# A nanobody against a Flavobacterium lipocalin-like domain-containing protein

Target sequence: MKVLVTIIGFFCLSTVFGQADCKWDINVTDSLGTYRETKSYLVHERIFDGKQTFLSFKLLQSNGTPILHYELIEKTKDFSKAVCFDASSRIYLQLQNGKIITLHYASSDMCSNLVQTGTAESARILAADFLFTKGSIELLRESPVILMRVKYTTETTDIILKKQLKSELTGNETSPESFFSLHLPCLDLP

Starting nanobody, numbered sequentially like the target: EVQLVESGGGLVRAGGSLRLSCAASLRILDAGNYAMGWFRQDPGKEREFVAAIDWKDGSTSYPDSVKGRFTISKDNARNAVYLQMNNLKPEDTAVYYCAVQRVGILGILVPLYWGQGTQVTVSS

Here is the predicted structure of the unmutated complex.
């Protein structure tokens, strides 16, 4: 007699990727619709030769539409010329596998504002919103972004998105390459 | 969407006064760390900071060019900001823009939303 039937228990491999602690910092619903945004997230910092550059992202959702909020602050004691966006402006994101994601600037033309921050010190400030292209969010959920190219009206800038960034000024740590995989799950929140 | 509506611009003689008003339809103003303010711009020149008021604690900021002559104030219930401009000079002639600004990293104000502008003309 006969046959040991080994019942292999199926472990249901519940890979819960994206159980990130993503949280909207602002979450408003009213008669005008919905507006949601994450906290500001530092993705680039450079302090070199008398110039300080800070680049931050937020993920927004306005009436269901996902938006990347791009904030650039450049502090300097020297002359700082404006950088601008127009209809030709783009952000290109290179994924770890080499695929390129394009984000579109769809607002009216704008340039960075100059603000005095102290005696003989000023800052250039540019805050702008970029739209995701069709299908890009699914790709961005699953991959680090290793390089970003920002196309301004008159120049293009390449920024390496590091695995880890510790701010020299605040001491806070971020993972710039993971910004999208960390924050895009917020779009799934009720 | 955010809408900012300025009013109160016009023509005034040097030494005179004007009061600008700006109402914001900004549902998130109380939810975050914001300031409202004013900028001005001459044709062909960059926008210049004029005044800001922190939306929570009411602290104010001015450049030296207007300090002592201009006063910013707010009415949280109306989501409105006001700019009282006294002892106006021909150099104050510009288009004045209302702005909503986020208090950013390092305490630097980041302009996010702009009004359409109101003309102020100071004749000598």
């Amino acid at each position: 007699m006969k046959v040991l039937v080994t019942i292999i228990g199926f472990f249901c491999l519940s890979t819960v990727f994206g159980q990130a602690d993503c949280k909207w910092d602002i979450n408003v619903t009213d008669s005008l619709g919905t507006y949601r945004e994450t906290k500001s997230y530092l993705v680039h910092e450079r302090i070199f030769d008398g110039k300080q550059t800070f680049l931050s992202f937020k993920l927004l959702q306005s009436n269901g539409t996902p938006i990347l909020h791009y904030e650039l602050i450049e502090k300097t004691k020297d002359f700082s010329k404006a950088v601008c966006f127009d209809a030709s402006s783009r952000i290109y994101l290179q994924l770890q596998n080499g695929k390129i994601i394009t984000l579109h600037y769809a607002s009216s033309d704008m340039c960075s504002n100059l603000v005095q921050t102290g005696t003989a010190e000023s800052a250039r400030i540019l805050a702008a919103d970029f739209l995701f292209t069709k299908g890009s969010i699914e790709l961005l959920r699953e991959s680090p972004v290793i390089l970003m190219r920002v196309k301004y009206t008159t120049e293009t800038t390449d920024i390496i998105l590091k695995k880890q960034l510790k701010s020299e000024l605040t001491g806070n740590e971020t993972s710039p390459e993971s910004f999208f995989s960390l924050h895009l799950p917020c779009l799934d929140l009720p | 969407e955010v809408q900012l509506v300025e009013s109160g611009g016009g023509l005034v003689r040097a030494g005179g006064s004007l009061r600008l008003s700006c109402a914001a339809s900004l549902r998130i103003l109380d939810a975050g760390n914001y300031a409202m303010g004013w900028f001005r711009q001459d044709p062909g020149k960059e926008r210049e900071f004029v005044a800001a008021i922190d939306w929570k604690d009411g602290s104010t900021s001015y450049p030296d060019s207007v300090k002592g002559r201009f006063t910013i104030s707010k009415d949280n219930a109306r989501n409105a900001v006001y700019l009282q401009m006294n002892n106006l000079k021909p150099e104050d002639t510009a288009v004045y823009y209302c702005a909503v600004q986020r208090v950013g990293i390092l305490g630097i104000l980041v302009p996010l939303y702009w009004g359409q502008g109101t003309q102020v003309t100071v004749s000598s």

All structures and binding effects here come from computation, not measurement.

## CDR1 and the hydrophobic stretch of CDR3

Problem: In the starting nanobody, CDR1 residue Y34 packs against target I26, A31 grazes it, and D30 has no steady contact. Rate D30G/A31S/Y34F for predicted binding: helps, hurts, or neutral?

Solution: It hurts, so the start remains the parent, the best design so far. The variant has no reliable pose. A more flexible loop or the lost tyrosine hydroxyl could be responsible, but the replacements cannot be separated.

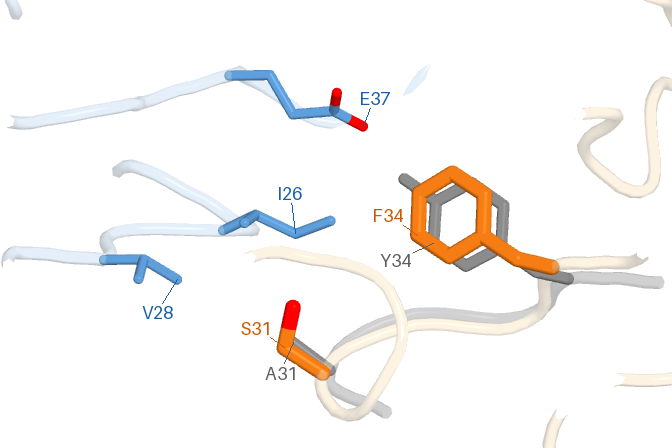
Y34F and A31S near target I26, V28 and E37, with old side chains gray, new ones orange and target residues blue. Only one of the repeated predictions is pictured each time, with dashes for its possible hydrogen bonds; the text counts only contacts that most of the models share.

Problem: Binder I108 lies against target I73, K75 and I125, while L109 brushes I125 and G32 brushes I26. Should G32S/I108G/L109Q be considered a gain-of-binding variant?

Solution: No, it is predicted to lose much of its binding, and its placement is uncertain. Glycine at 108 removes a hydrophobic side chain that meets three target residues, a plausible contributor.

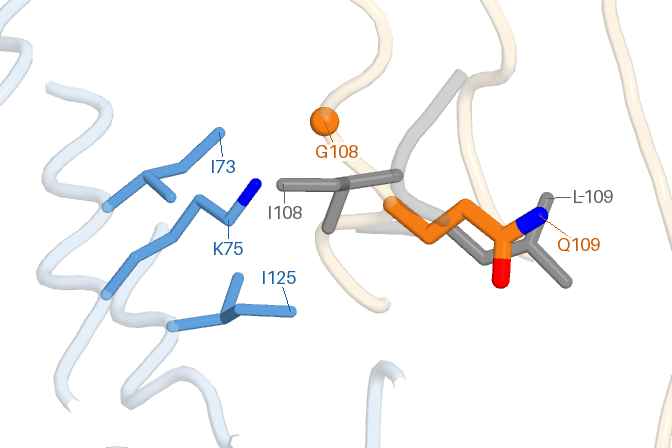
I108G and L109Q laid onto the parent's pose, with target I73, K75 and I125.

Problem: Binder L109 has only marginal contact with target I125. Does the L109R variant bind less well than the parent?

Solution: Yes, less well in the prediction, with no dependable pose. So faint an original contact does little to explain the loss.

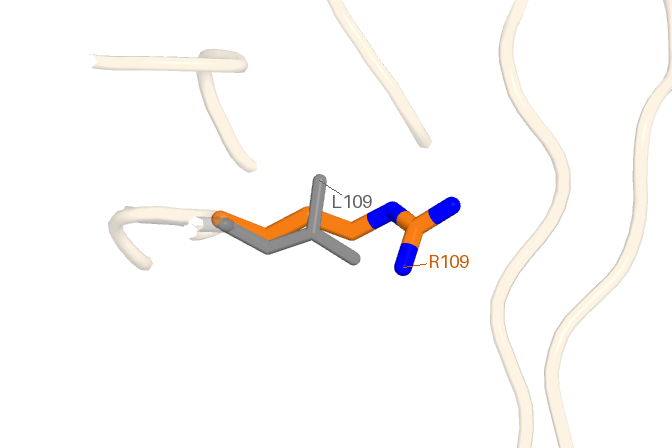
L109R, with no target residue close enough to draw.

Problem: Binder I28 rests on target I26 and Y35, V110 rests on E71 and I125, and L109 skims I125. Rate I28M/L109S/V110L: helps, hurts, or neutral?

Solution: It hurts predicted binding greatly and leaves the pose unresolved. Methionine and leucine keep hydrophobic character but alter shape, while serine adds polarity. Any of these might disturb the fit.

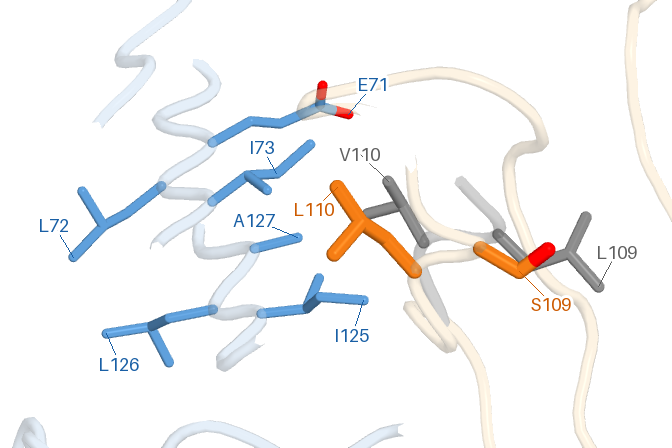
V110L and L109S laid onto the parent's pose, with target E71, I73 and I125 among the residues drawn.

Problem: In CDR3, L106 contacts target F54 and L169, I108 contacts I73, K75 and I125, and V110 contacts E71 and I125. Should L106M/I108N/V110L be considered a gain-of-binding variant?

Solution: No, the computed loss is large, with no convincing pose. Polar asparagine probably suits the target's isoleucines poorly, though its effect is not isolated.

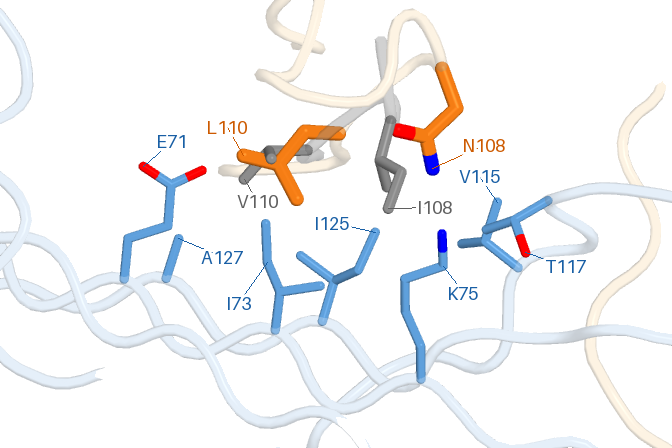
V110L and I108N near target E71, I73, K75 and I125.

Problem: Isoleucine is an isomer of binder L109, which just reaches target I125. Does the L109I variant bind less well than the parent?

Solution: Yes, it is expected to bind far less well, and no clear pose emerges. Hydrophobicity alone seems insufficient here. Branching next to the backbone may change the loop's shape.

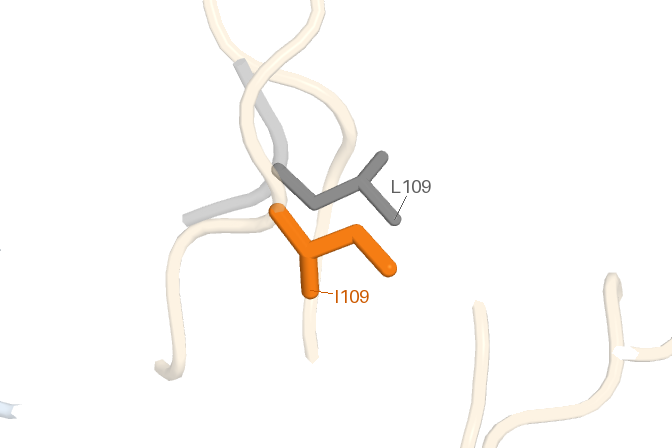
L109I, with no target residue within drawing range.

Problem: Binder I28 meets target I26 and Y35, L106 meets F54 and L169, and L112 lightly touches H69, E71 and A127. Rate I28L/L106I/L112D: helps, hurts, or neutral?

Solution: It hurts badly in the prediction, without a trustworthy pose. Aspartate could be repelled by target E71, but the two changes in branching may matter too.

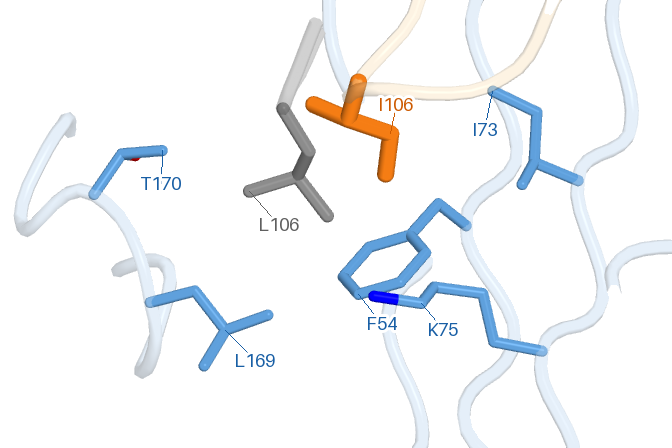
L106I laid onto the parent's pose, with target F54, I73, K75, L169 and T170.

## The charged base and exposed side of CDR3

Problem: Binder R102 forms a salt bridge with target E71 and also lies against the like-charged K58. Should R102Y be considered a gain-of-binding variant?

Solution: No, predicted binding falls sharply and the pose becomes uncertain. Tyrosine removes the repulsion but cannot form a salt bridge, which suggests that the charge is worth more than it costs.

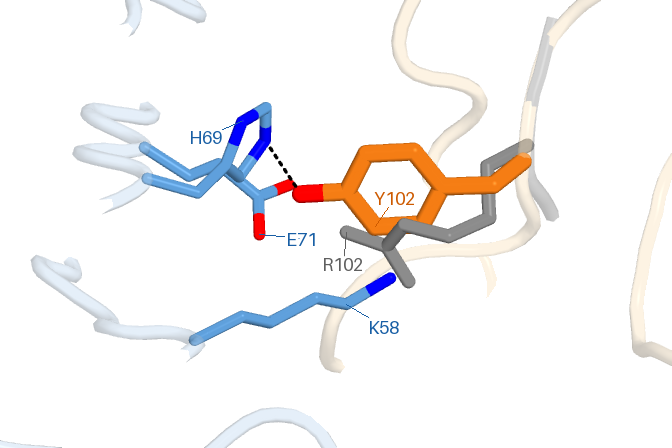
R102Y near target K58, H69 and E71.

Problem: An aromatic ring offers more surface than binder L109, which scarcely reaches target I125. Does the L109F variant bind less well than the parent?

Solution: Yes, far less well as modelled, with no reliable placement. Extra hydrophobic bulk apparently cannot substitute for leucine's shape.

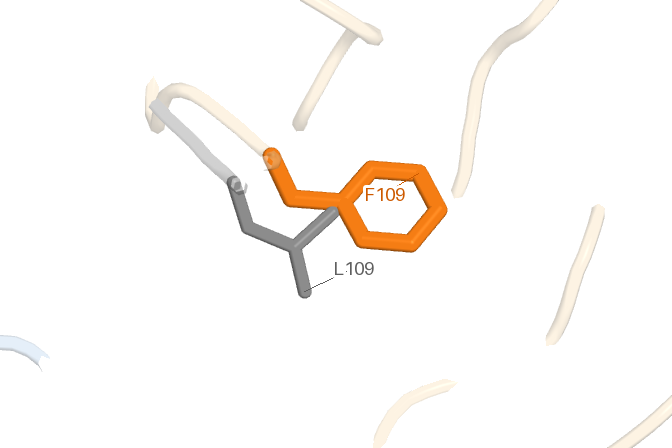
L109F, with no target residue near enough to show.

Problem: Tyrosine brings both a ring and a hydroxyl to binder position 109, where leucine grazes target I125. Rate L109Y: helps, hurts, or neutral?

Solution: It hurts predicted binding, though less than phenylalanine, and the pose is again unresolved. Every replacement tried alone here loses ground. Contacts do not explain this, so leucine may support the loop's conformation.

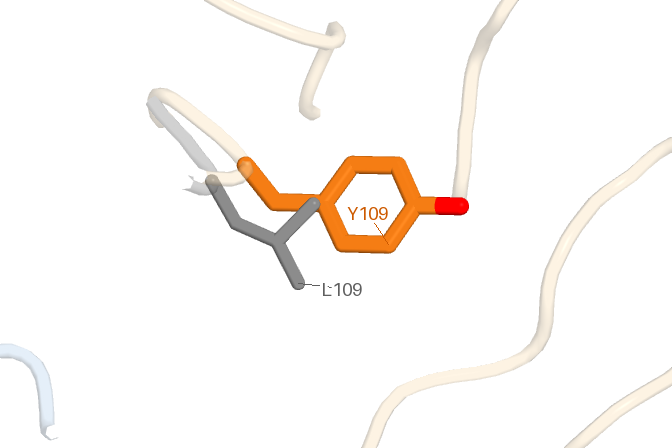
L109Y, with no target residue close enough to appear.

## CDR1 and the target strands

Problem: Binder I28 packs against target I26 and Y35, whereas binder A35 and V103 make no steady target contact. Should I28Y/A35Y/V103Y be considered a gain-of-binding variant?

Solution: Yes, it gains predicted binding and becomes the parent. Binder Y28 now lies against target V28 and Y35, while the other two new tyrosines make no steady contact. Elsewhere, binder R102 switches its salt bridge from target E71 to E37, I105 moves from T170 to S40, and E46 gains packing with L114. The broad ring at 28 may suit this strand surface, but its companions could help by shaping the loops.

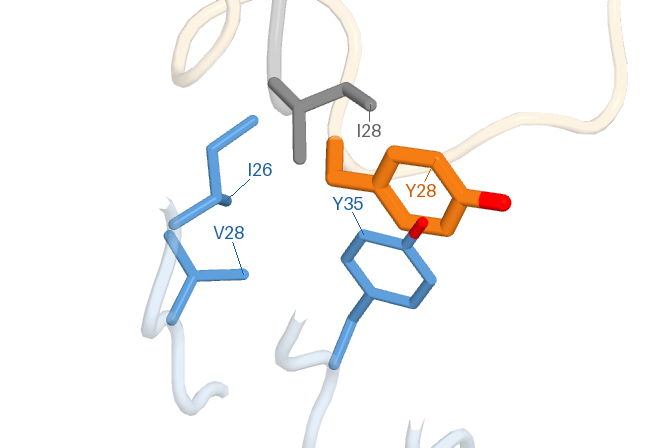
I28Y beside target I26, V28 and Y35.

## CDR3 across the sheet

Problem: In the new parent, binder I105 sits on target S40 and L42. Does the I105V variant bind less well than the parent?

Solution: No, it is predicted to bind far better and is carried forward. Valine keeps both contacts and adds target Y41 and S56. In the framework, F39 gains target V115, and E46 trades its R124 salt bridge for packing with Q116 and a hydrogen bond to S122. Binder V110 and P111 lose contact with target I125 and V115, respectively. Being one carbon smaller, valine may let the loop settle closer and the whole nanobody reseat.

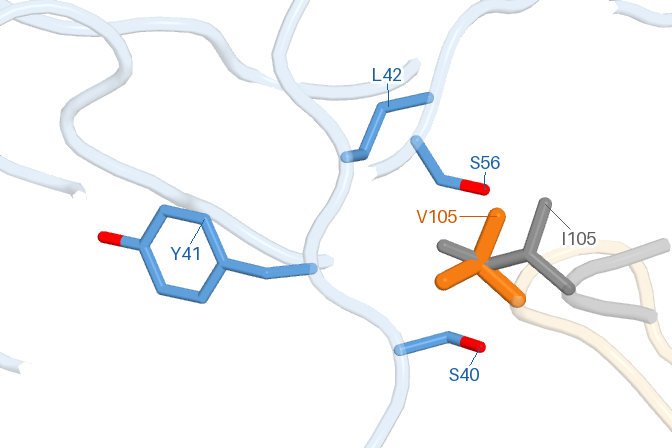
I105V among target S40, Y41, L42 and S56.

Problem: Binder L106 now nestles against target F54, I73 and L169. Rate L106W: helps, hurts, or neutral?

Solution: It hurts severely in the prediction, leaving no credible pose. The patch is hydrophobic, but tryptophan's rigid double ring is probably too large for it.

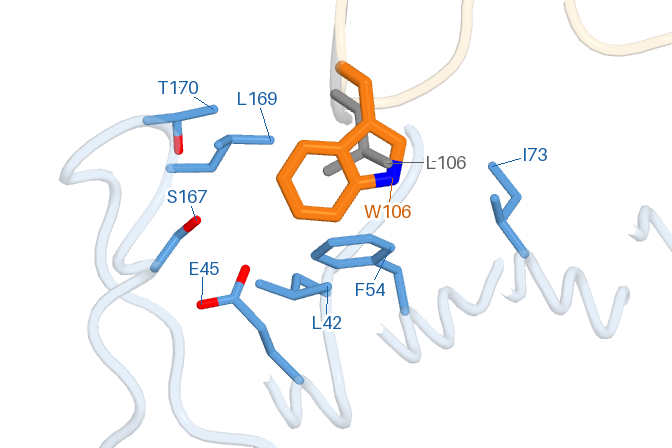
L106W with target F54, I73 and L169 among its surroundings.

Problem: Binder L112 now leans on target E71. Should L112M be considered a gain-of-binding variant?

Solution: Yes, it gains predicted binding, and this design becomes the parent. Methionine packs against target H69 instead, perhaps because its flexible, unbranched chain can follow the histidine ring. CDR1 also engages further: binder L26 meets target Y35, and Y28 adds packing and a hydrogen bond with target D30.

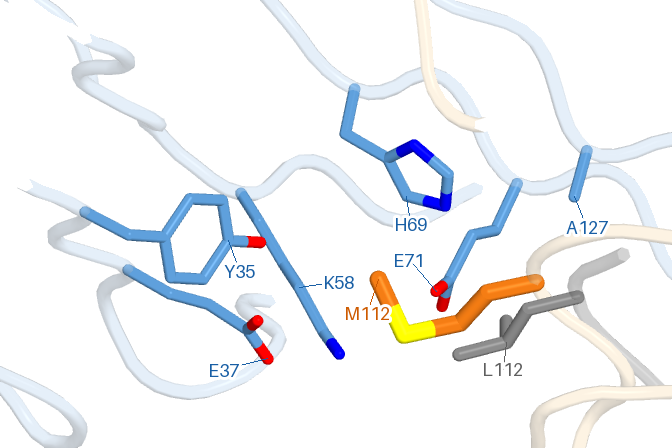
L112M near target K58, H69, E71 and A127.

Problem: Binder Y113 packs against target H69 and D129 and hydrogen-bonds to D129. Does the Y113R variant bind less well than the parent?

Solution: Yes, far less well by computation, so the parent stays. Arginine forms a salt bridge with D129 but gives up the ring's packing. Binder R27 gains contact with target D30, while the recently added L26 and Y28 contacts disappear. The charge pair seemingly cannot replace tyrosine's combined shape and hydrogen bond.

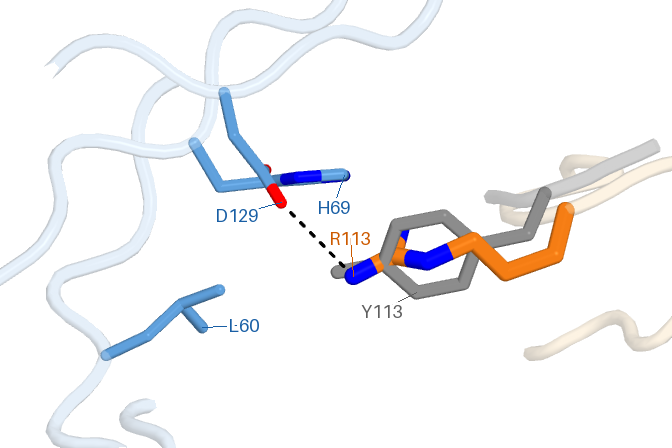
Y113R near target L60, H69 and D129.

## The whole interface

The best design is I28Y/A35Y/V103Y/I105V/L112M, with a confidently modelled interface and far better predicted binding than the start.

Its sequence: EVQLVESGGGLVRAGGSLRLSCAASLRYLDAGNYYMGWFRQDPGKEREFVAAIDWKDGSTSYPDSVKGRFTISKDNARNAVYLQMNNLKPEDTAVYYCAVQRYGVLGILVPMYWGQGTQVTVSS

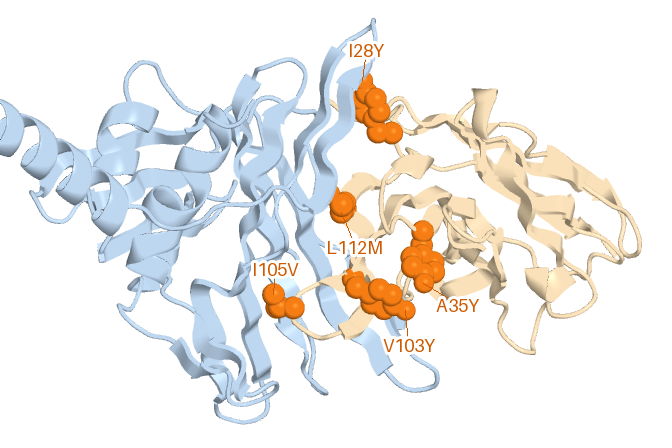
The final complex, with the target pale blue, the binder pale orange and side chains that differ from the start as orange spheres.

The predictions favor closely fitted side chains in CDR3: a small valine at 105 against target S40, Y41 and L42, leucine at 106 against F54 and I73, and flexible methionine at 112 against H69. They also favor tyrosine at 113 for target H69 and D129, and arginine at 102, which ends up pairing with D25 and E37.

In CDR1, binder Y28 covers target V28, D30, T34 and Y35, although its benefit is seen only alongside two other replacements. Binder R27 pairs with target D30, and Y34 hydrogen-bonds to E37. Framework residues F39, E46, R47, F49 and W114 hold the target strand from N113 to Q116, partly through backbone hydrogen bonds.

The predictions disfavor tryptophan's bulk at 106, losing the charge at 102, trading the ring at 113 for a salt bridge, and replacing L109 despite its minimal contact. Glycine or asparagine at 108, leucine at 110 and aspartate at 112 also warrant caution, though each is tested only in combination.